The target is a protein from Planctomycetota that contains a colicin D immunity protein domain, and the sequence here may be just one domain of it.

Target sequence: MAGTIHITEKDIWISGSVAFHIIVEFTWQRLNNSEQGILEEAYSPLRQGFEFIALDELDKDRFEAFYRNCSSAFEGFKENRSTTDLPDELFDGVVECWEEFLGALKKDDRFDH

The site combines short strands near the N-terminus with a helix, loop and strand further along, mixing hydrophobic and acidic side chains. The design is a 72-residue, two-helix minibinder that begins without a confident pose on the target.

Starting design: QRSRAEAVRLVLAFFERLLEELRQAESAVSEAIEREERGSSDSRRAFRAVAIRARRVWKEKKRFYREAERQQ

Predicted starting complex, target first:
Amino acid sequence: MAGTIHITEKDIWISGSVAFHIIVEFTWQRLNNSEQGILEEAYSPLRQGFEFIALDELDKDRFEAFYRNCSSAFEGFKENRSTTDLPDELFDGVVECWEEFLGALKKDDRFDH
Amino acid sequence: QRSRAEAVRLVLAFFERLLEELRQAESAVSEAIEREERGSSDSRRAFRAVAIRARRVWKEKKRFYREAERQQ
């Protein structure tokens, strides 16, 4: 099983289902109420039973809110290795996938360099 | 109004059927990738193609729904 994150209409990031769900749900959990409101549409495909979220229609401010929280969730994930209940190999694979995803976000035109 | 509501319902049902077919295609390609141990570029290309179609259909359904709400 796999999941996708549509960074743009043409830039589609693909991962295994475990990494996908961890990335998207841990990021969602970091959003405050206001941020959940402005990112709800991006997550709505997932709520409707698809295995994707879509960032392609986000403006710069919403994209930045997603990036900040995704990056913060990643740091928290790495700090809480012992509480994840994941085998070491799977944990390391999620870390690698998450680093690649954040790298892809940093290449997007909406990202401030 | 009632005839309009029925027409809107039928178009939304069409979108839902198409999206369900795409969900099944998504699952089938994902299983193929697992069997090949993420091996073949053909399987990855197929998965990407399904993802592109699913996003496009989802956006078309959303656009249709918003237009139907404006005309209430």
């Amino acid at each position: 099983m796999a999941g996708t994150i549509h960074i743009t209409e043409k830039d589609i990031w693909i991962s295994g289902s475990v990494a996908f769900h961890i990335i998207v749900e841990f990021t969602w959990q970091r959003l405050n109420n206001s941020e959940q409101g402005i990112l709800e549409e991006a997550y709505s495909p997932l709520r409707q039973g698809f295995e994707f979220i879509a960032l392609d229609e986000l403006d710069k401010d919403r994209f930045e809110a997603f990036y900040r929280n995704c990056s913060s969730a990643f740091e928290g994930f790495k700090e809480n290795r012992s509480t994840t209940d994941l085998p070491d190999e799977l944990f390391d694979g999620v870390v690698e996938c998450w680093e690649e995803f954040l790298g892809a976000l940093k290449k997007d035109d909406r990202f401030d360099h | 109004q009632r005839s309009r509501a029925e027409a809107v319902r039928l178009v939304l049902a069409f979108f839902e059927r198409l999206l369900e077919e795409l969900r099944q295609a998504e699952s089938a390609v994902s299983e193929a990738i697992e069997r090949e141990e993420r091996g073949s570029s053909d399987s990855r290309r197929a998965f990407r193609a399904v993802a592109i179609r699913a996003r496009r259909v989802w956006k078309e359904k959303k656009r249709f729904y918003r237009e139907a709400e404006r005309q209430q």

All structures and outcomes here come from prediction, and no binding has been measured. Changes are always in the binder, and the residues it touches are the target's.

## Mutant 1: E34P/I52V/K59P

Glu34 is in helix 1, and Ile52 and Lys59 are in helix 2. Without a reliable pose, none has contacts to assign. The mutant ranks worse than the start and remains unplaced. Proline disrupts helical hydrogen bonding, so two of them may weaken the scaffold.

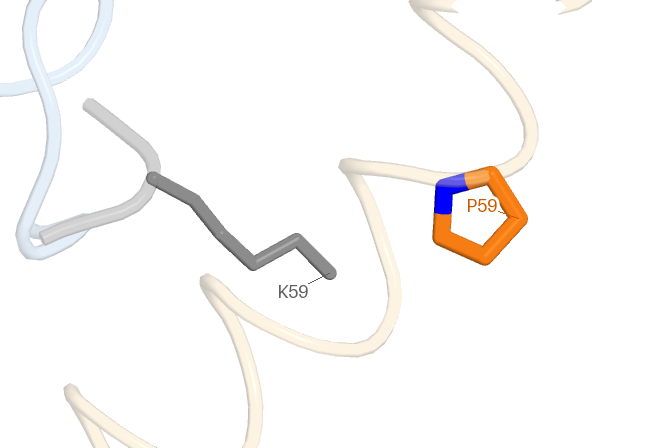
K59P, with the old binder laid onto the new pose, the old side chain gray and the new one orange; target residues would be blue, but none is close enough to draw. The close-ups each come from a single predicted structure, whose polar contacts are dashed; the text counts only contacts that most of the models share.

## Mutant 2: E26F/S30L/E34V

Three polar residues along one face of helix 1, none with known partners, become hydrophobic. This ranks worse, again with an uncertain pose. A greasier face is apparently not enough to settle the binder.

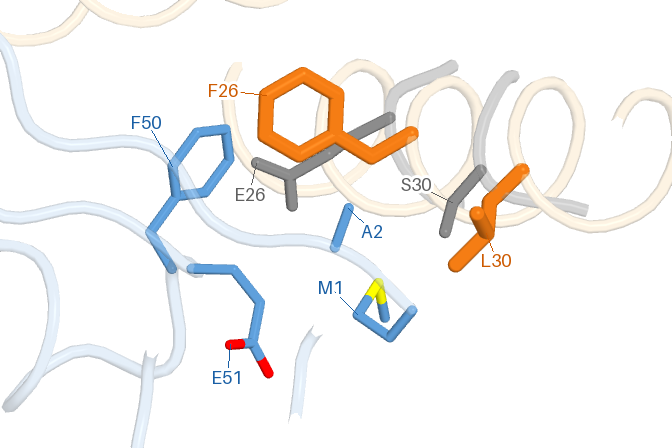
S30L and E26F, with target Met1, Ala2, Phe50 and Glu51.

## Mutant 3: F47Y/R55K/K59R

These conservative swaps affect helix 2 residues with no established contacts. The ranking is about the same, and no convincing pose appears. Keeping the aromatic ring and both positive charges probably leaves the surface much as it was.

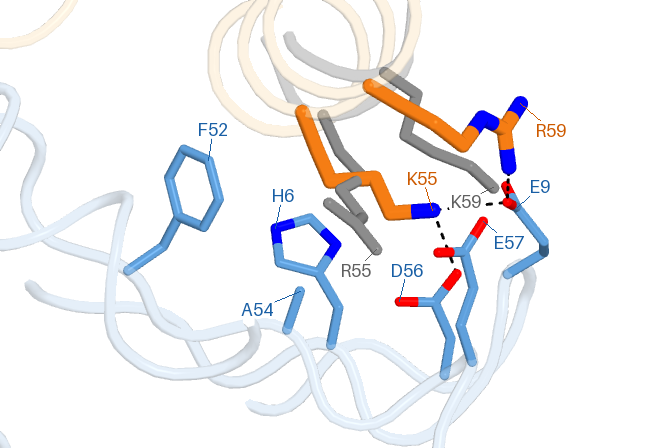
R55K and K59R, with target His6, Glu9, Asp56 and Glu57.

## Mutant 4: L19R/A51L/K61I

Helix 1 gains a charge at Leu19, while Ala51 and Lys61 in helix 2 become large hydrophobics. Their original partners are unknown. The result ranks worse, and with the binder still unplaced, there are no contacts to explain why.

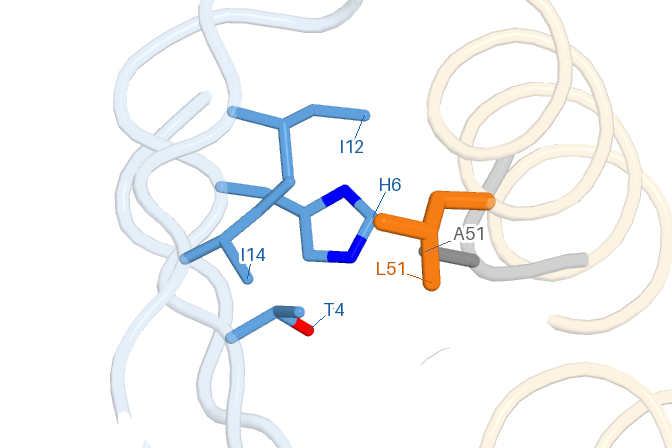
A51L, with target Thr4, His6, Ile12 and Ile14.

## Mutant 5: F47N/R48Q/R55A

Helix 2, still without assignable contacts, gives up a ring and two arginines. It ranks worse and finds no dependable pose. Losing positive charge against an acidic target could contribute, as could losing the ring.

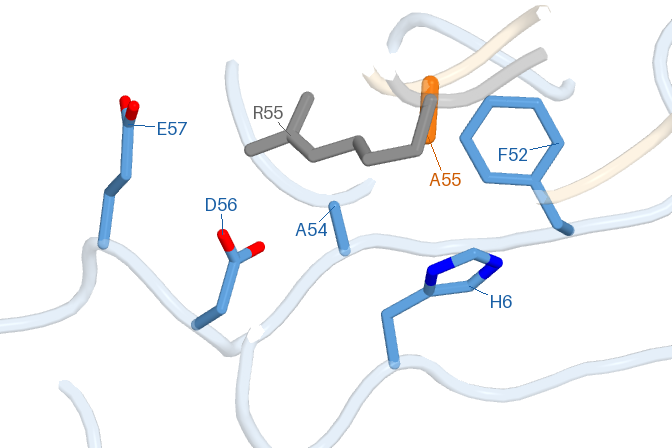
R55A, with target His6, Phe52, Ala54, Asp56 and Glu57.

## Mutant 6: E26Y

Glu26 in helix 1, with no defined partner, becomes tyrosine. The mutant ranks far better and becomes the current lead.

There is now a confident pose. Tyr26 hydrogen-bonds to the backbones of target Thr4 and Glu51 and to the Thr4 side chain, while packing against both residues and Phe52. It likely anchors the binder by tying two target segments together, and it removes a negative charge near Glu51. Phenylalanine in mutant 2 gave no such pose, which hints that the hydroxyl matters, though two other changes came with it.

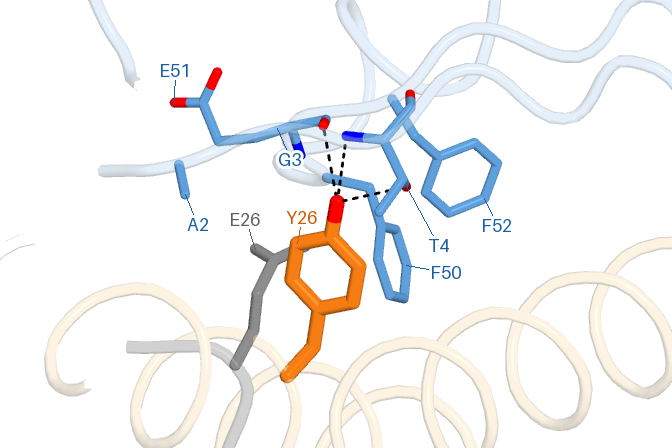
E26Y, with target Thr4, Phe50, Glu51 and Phe52.

## Mutant 7: F47V/I52D/K62Y

In helix 2 of the current lead, Phe47 covers target Ala2, Gly3, Thr4 and Ile14, Ile52 rests on Ile12, and Lys62 forms a salt bridge with Glu41. Replacing all three ranks far worse, and the pose becomes unreliable. Lost packing, an added acid and a broken salt bridge are all plausible causes.

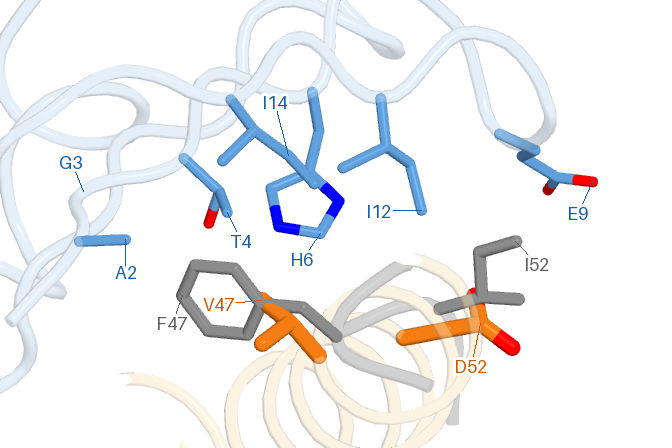
F47V and I52D, with target Ala2, Gly3, Thr4, Ile12 and Ile14.

## Mutant 8: A51I

Ala51 in helix 2 only grazes target Thr4, His6 and Ile12. With isoleucine here, the design ranks far worse and loses its defined pose. The light contact probably reflects a tight gap, where a branched side chain pushes the helix off the target's strands.

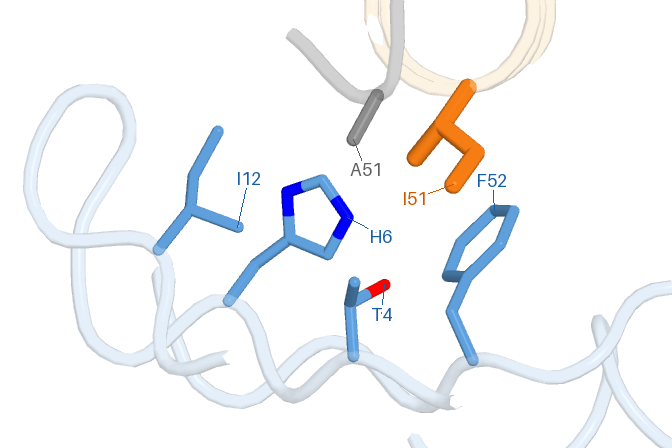
A51I, with target Thr4, His6, Ile12 and Phe52.

## Mutant 9: L19Y/R44E/R56Y

Leu19 in helix 1 brushes target Phe50. In helix 2, Arg44 lies against Ile14, and Arg56 pairs with Glu9 while sitting near the like-charged Lys10. Together the changes rank far worse.

Tyr19 adds packing and a hydrogen bond to Gln48, but Glu44 hardly reaches Ile14 and Tyr56 has no steady partner. Trading away two arginines may cost more than the new contacts return.

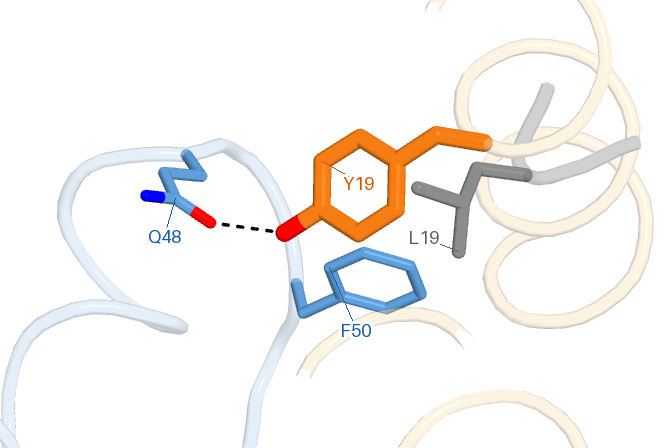
L19Y, with target Gln48 and Phe50.

## Mutant 10: R55M

Arg55 in helix 2 packs against target Ala54 and forms salt bridges with Asp56 and Glu57. Methionine ranks far worse, leaving no trustworthy pose. It has similar reach but no good hydrogen-bond donor, which likely suits this acidic loop poorly.

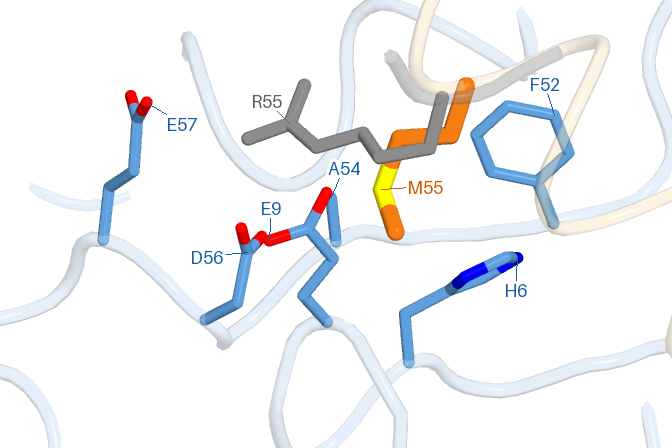
R55M, with target Phe52, Ala54, Asp56 and Glu57.

## Mutant 11: R23K

Arg23 in helix 1 hydrogen-bonds to the backbone of target Gln48 and lies across Gly49 and Phe50. The ranking is essentially unchanged, so the current lead keeps arginine. Lysine reproduces all these contacts, suggesting that either long, basic side chain serves.

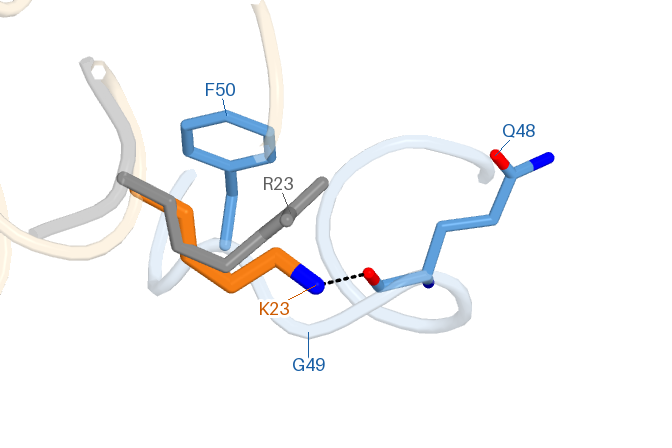
R23K, with target Gln48, Gly49 and Phe50.

## Mutant 12: R48I

Arg48 in helix 2 stretches over target Ile12 and Ile14. Isoleucine ranks far worse. It retains only Ile14, and the binder's Tyr26, Ile33 and Arg44 each lose a packing contact, though a few contacts form elsewhere. Arginine's long stem seems to span this hydrophobic pair better than a short, branched group.

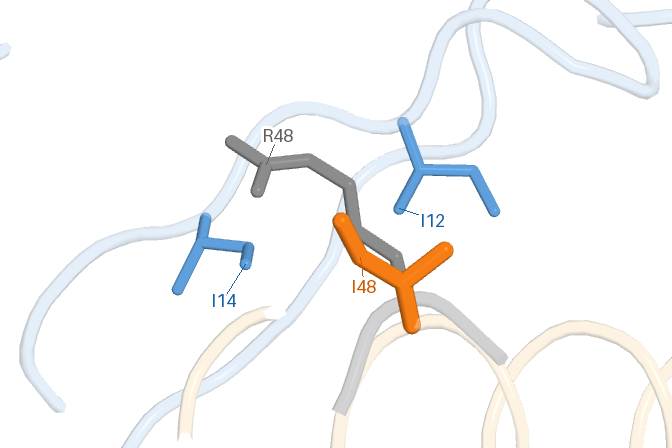
R48I, with target Ile12 and Ile14.

## Mutant 13: I52R/R53A/W58L

All three are in helix 2. Ile52 touches target Ile12, Arg53 has no lasting contact, and Trp58 sits against Ser44, Pro45, Gln48 and Phe50. This combination ranks far better, and all three changes carry forward with Tyr26 as the current lead.

Arg52 keeps Ile12 and also reaches Glu9, hydrogen-bonding to its backbone. Ala53 makes no steady contact. Leu58 gives up Ser44 but gains Phe52, and the binder's Leu22, Tyr26 and Ala54 gain packing on target Phe50 or Phe52. The smaller leucine may let both helices close around these rings, but no mutant separates the three changes.

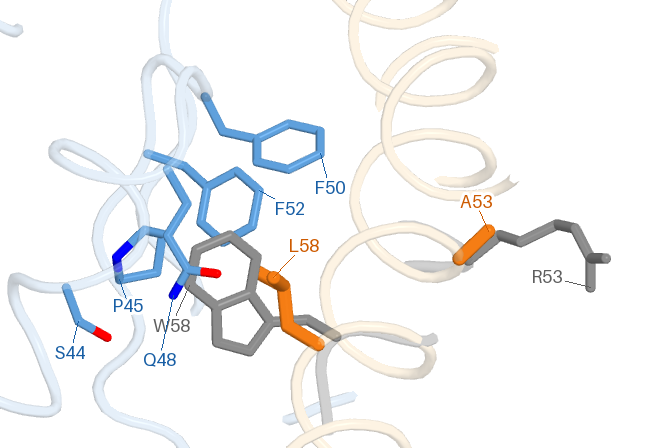
W58L and R53A, with target Ser44, Pro45, Gln48, Phe50 and Phe52.

## Mutant 14: R23K/R48I/A51I

In the current lead, Arg23 and Arg48 hydrogen-bond to the backbones of target Gln48 and Ile12, respectively, and Ala51 packs on Thr4. The triple change ranks far worse.

Both backbone bonds disappear. Ile51 adds contacts with His6 and Phe52, but the binder's Tyr26 loses its hydrogen bonds to Thr4, suggesting a displaced anchor. The isoleucines are the likelier causes, since each hurt on its own earlier and Lys23 did not.

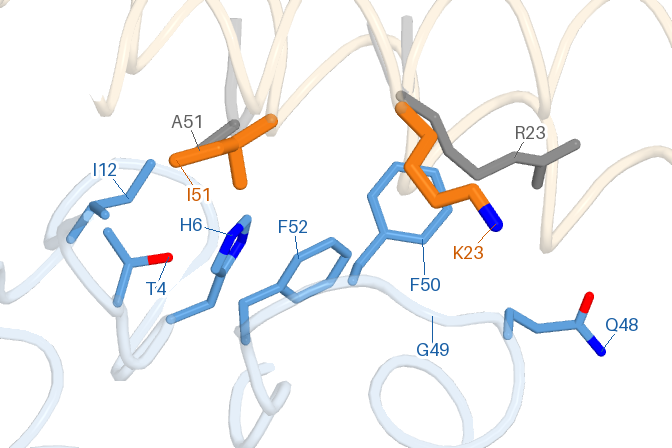
R23K and A51I, with target Thr4, His6, Gln48, Phe50 and Phe52.

## Mutant 15: R55M

This change returns on the updated binder, where Arg55 packs on target Phe52 and Ala54 and still pairs with Asp56 and Glu57. It ranks worse, a smaller drop than before.

Met55 keeps the packing and adds His6, but loses both salt bridges, while the binder's Lys59 picks up Glu57. The improved interface may cushion the loss of a polar group.

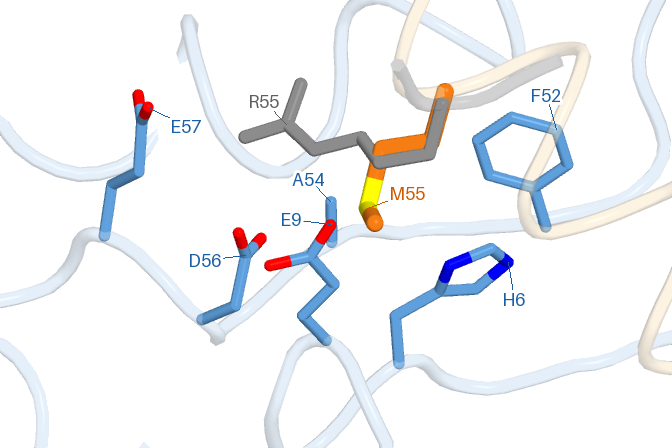
R55M, with target His6, Phe52, Ala54, Asp56 and Glu57.

## Mutant 16: E31L/R44K/A51R

Glu31 in helix 1 touches target Met1, while Arg44 and Ala51 in helix 2 touch Ile14 and Thr4. The mutant ranks far worse and can no longer be placed with confidence. Arginine crowding the gap at position 51 would fit mutant 8, although the other changes may contribute.

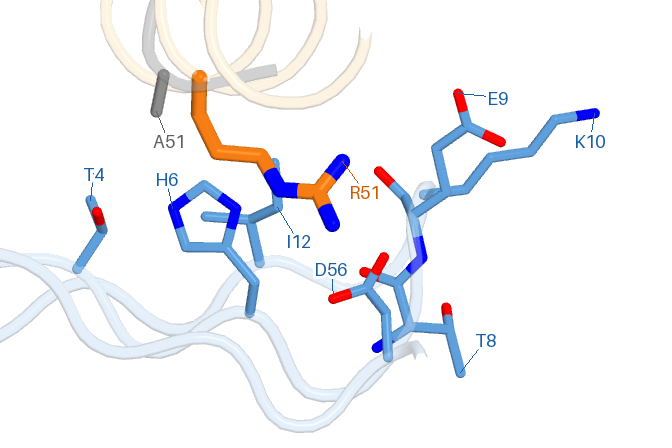
A51R, with the variant laid onto the earlier design's pose, near target Thr4, His6 and Ile12.

## Mutant 17: L22I/R55Y/L58H

Leu22 in helix 1 packs on target Phe50, Arg55 pairs with Asp56 and Glu57, and Leu58 contacts Pro45, Gln48, Phe50 and Phe52. This set ranks far worse.

Tyr55 hydrogen-bonds to Asp56 and His58 to Ser44, but Ile22 has no steady contact and His58 misses both phenylalanines. Losing hydrophobic cover over those rings plausibly outweighs the new bonds.

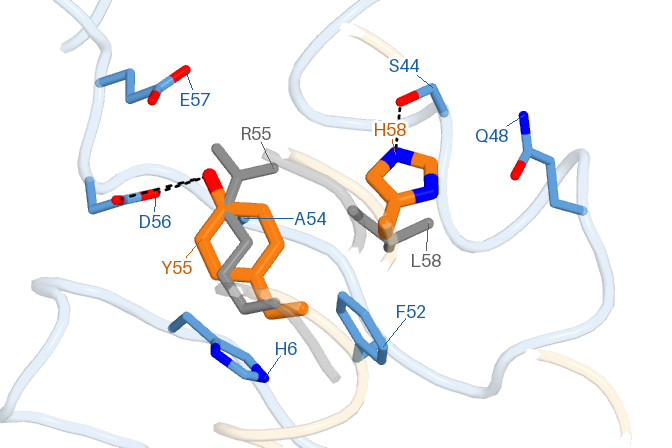
R55Y and L58H, with target Ser44, Gln48, Phe52 and Asp56.

## Mutant 18: R55N

Arg55, with its packing and two salt bridges, becomes a short, neutral amide. The mutant ranks about level with the current lead, which stays.

Asn55 packs on target His6 and Phe52 and hydrogen-bonds to Asp56. The charge therefore looks dispensable here, and a polar partner for Asp56 may be what methionine lacks. Tyr55 offered one too, but its effect is obscured by the accompanying changes.

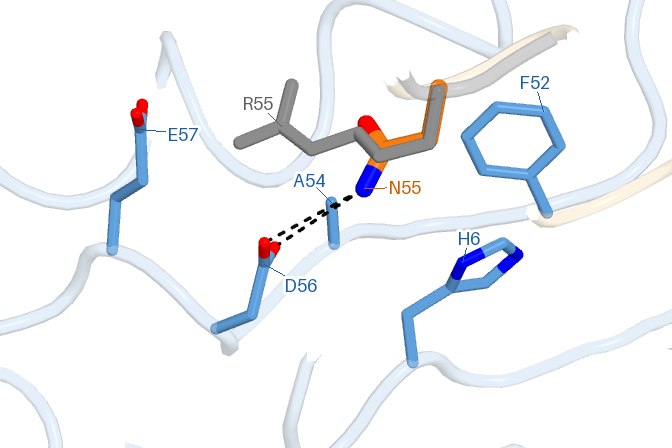
R55N, with target His6, Phe52, Asp56 and Glu57.

## Mutant 19: F47N

Phe47 in helix 2 spans target Ala2, Gly3, Thr4 and Ile14. With asparagine, the design ranks far worse. Only the Ile14 contact survives, and the binder's Ala51 loses Thr4. A broad ring probably suits the flat surface around Gly3, which a small side chain cannot cover.

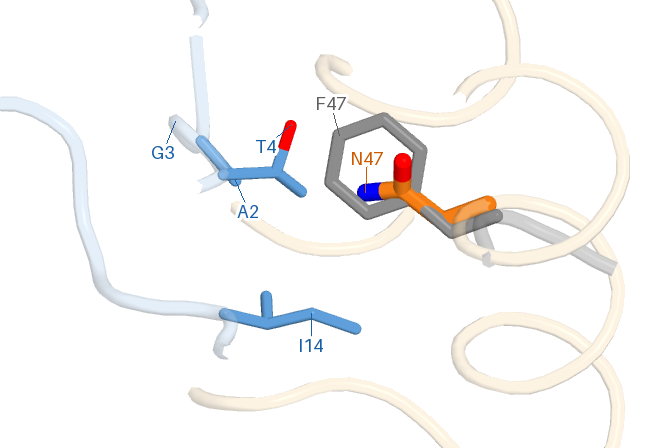
F47N, with target Ala2, Gly3, Thr4 and Ile14.

## What the target favors

The best design overall is mutant 13, carrying E26Y/I52R/R53A/W58L. It ranks far better than the start and has a confident predicted interface.

Final design: QRSRAEAVRLVLAFFERLLEELRQAYSAVSEAIEREERGSSDSRRAFRAVARAARRVLKEKKRFYREAERQQ

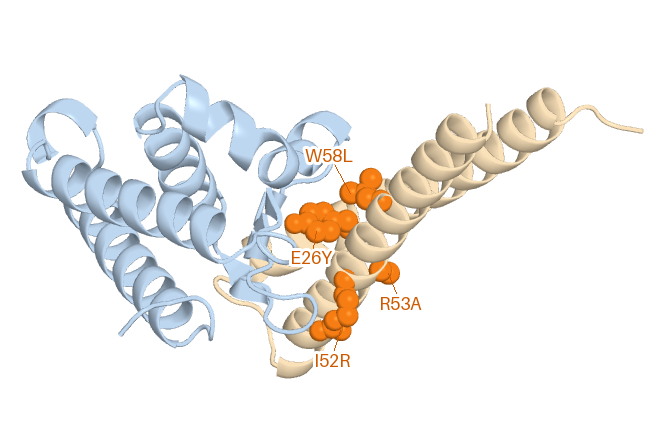
The final complex, with the target pale blue, the binder pale orange and side chains that differ from the start as orange spheres.

The predictions favor tyrosine at binder position 26, linking target Thr4 and Glu51. They also favor a broad ring at 47 over the N-terminal strand, a long arginine at 48 across Ile12 and Ile14, and a small alanine at 51. Single changes support each of these.

Around target Phe50 and Phe52, the modelled interface relies on hydrophobic packing from binder Leu19, Leu22, Ala54 and Leu58. At its edges, binder Arg52, Arg56, Lys59 and Lys62 meet target Glu9, Asp56, Glu57 and Glu41. These positions were tested only in combination, if at all, so their individual value is less certain. Position 23 accepts arginine or lysine, and 55 accepts arginine or asparagine as a partner for Asp56.

For predicted binding, avoid bulk at 51, small side chains at 47, isoleucine at 48, methionine at 55 and probably prolines within the helices. Added contacts are a poor trade when they disturb Tyr26 or uncover the target's two phenylalanines.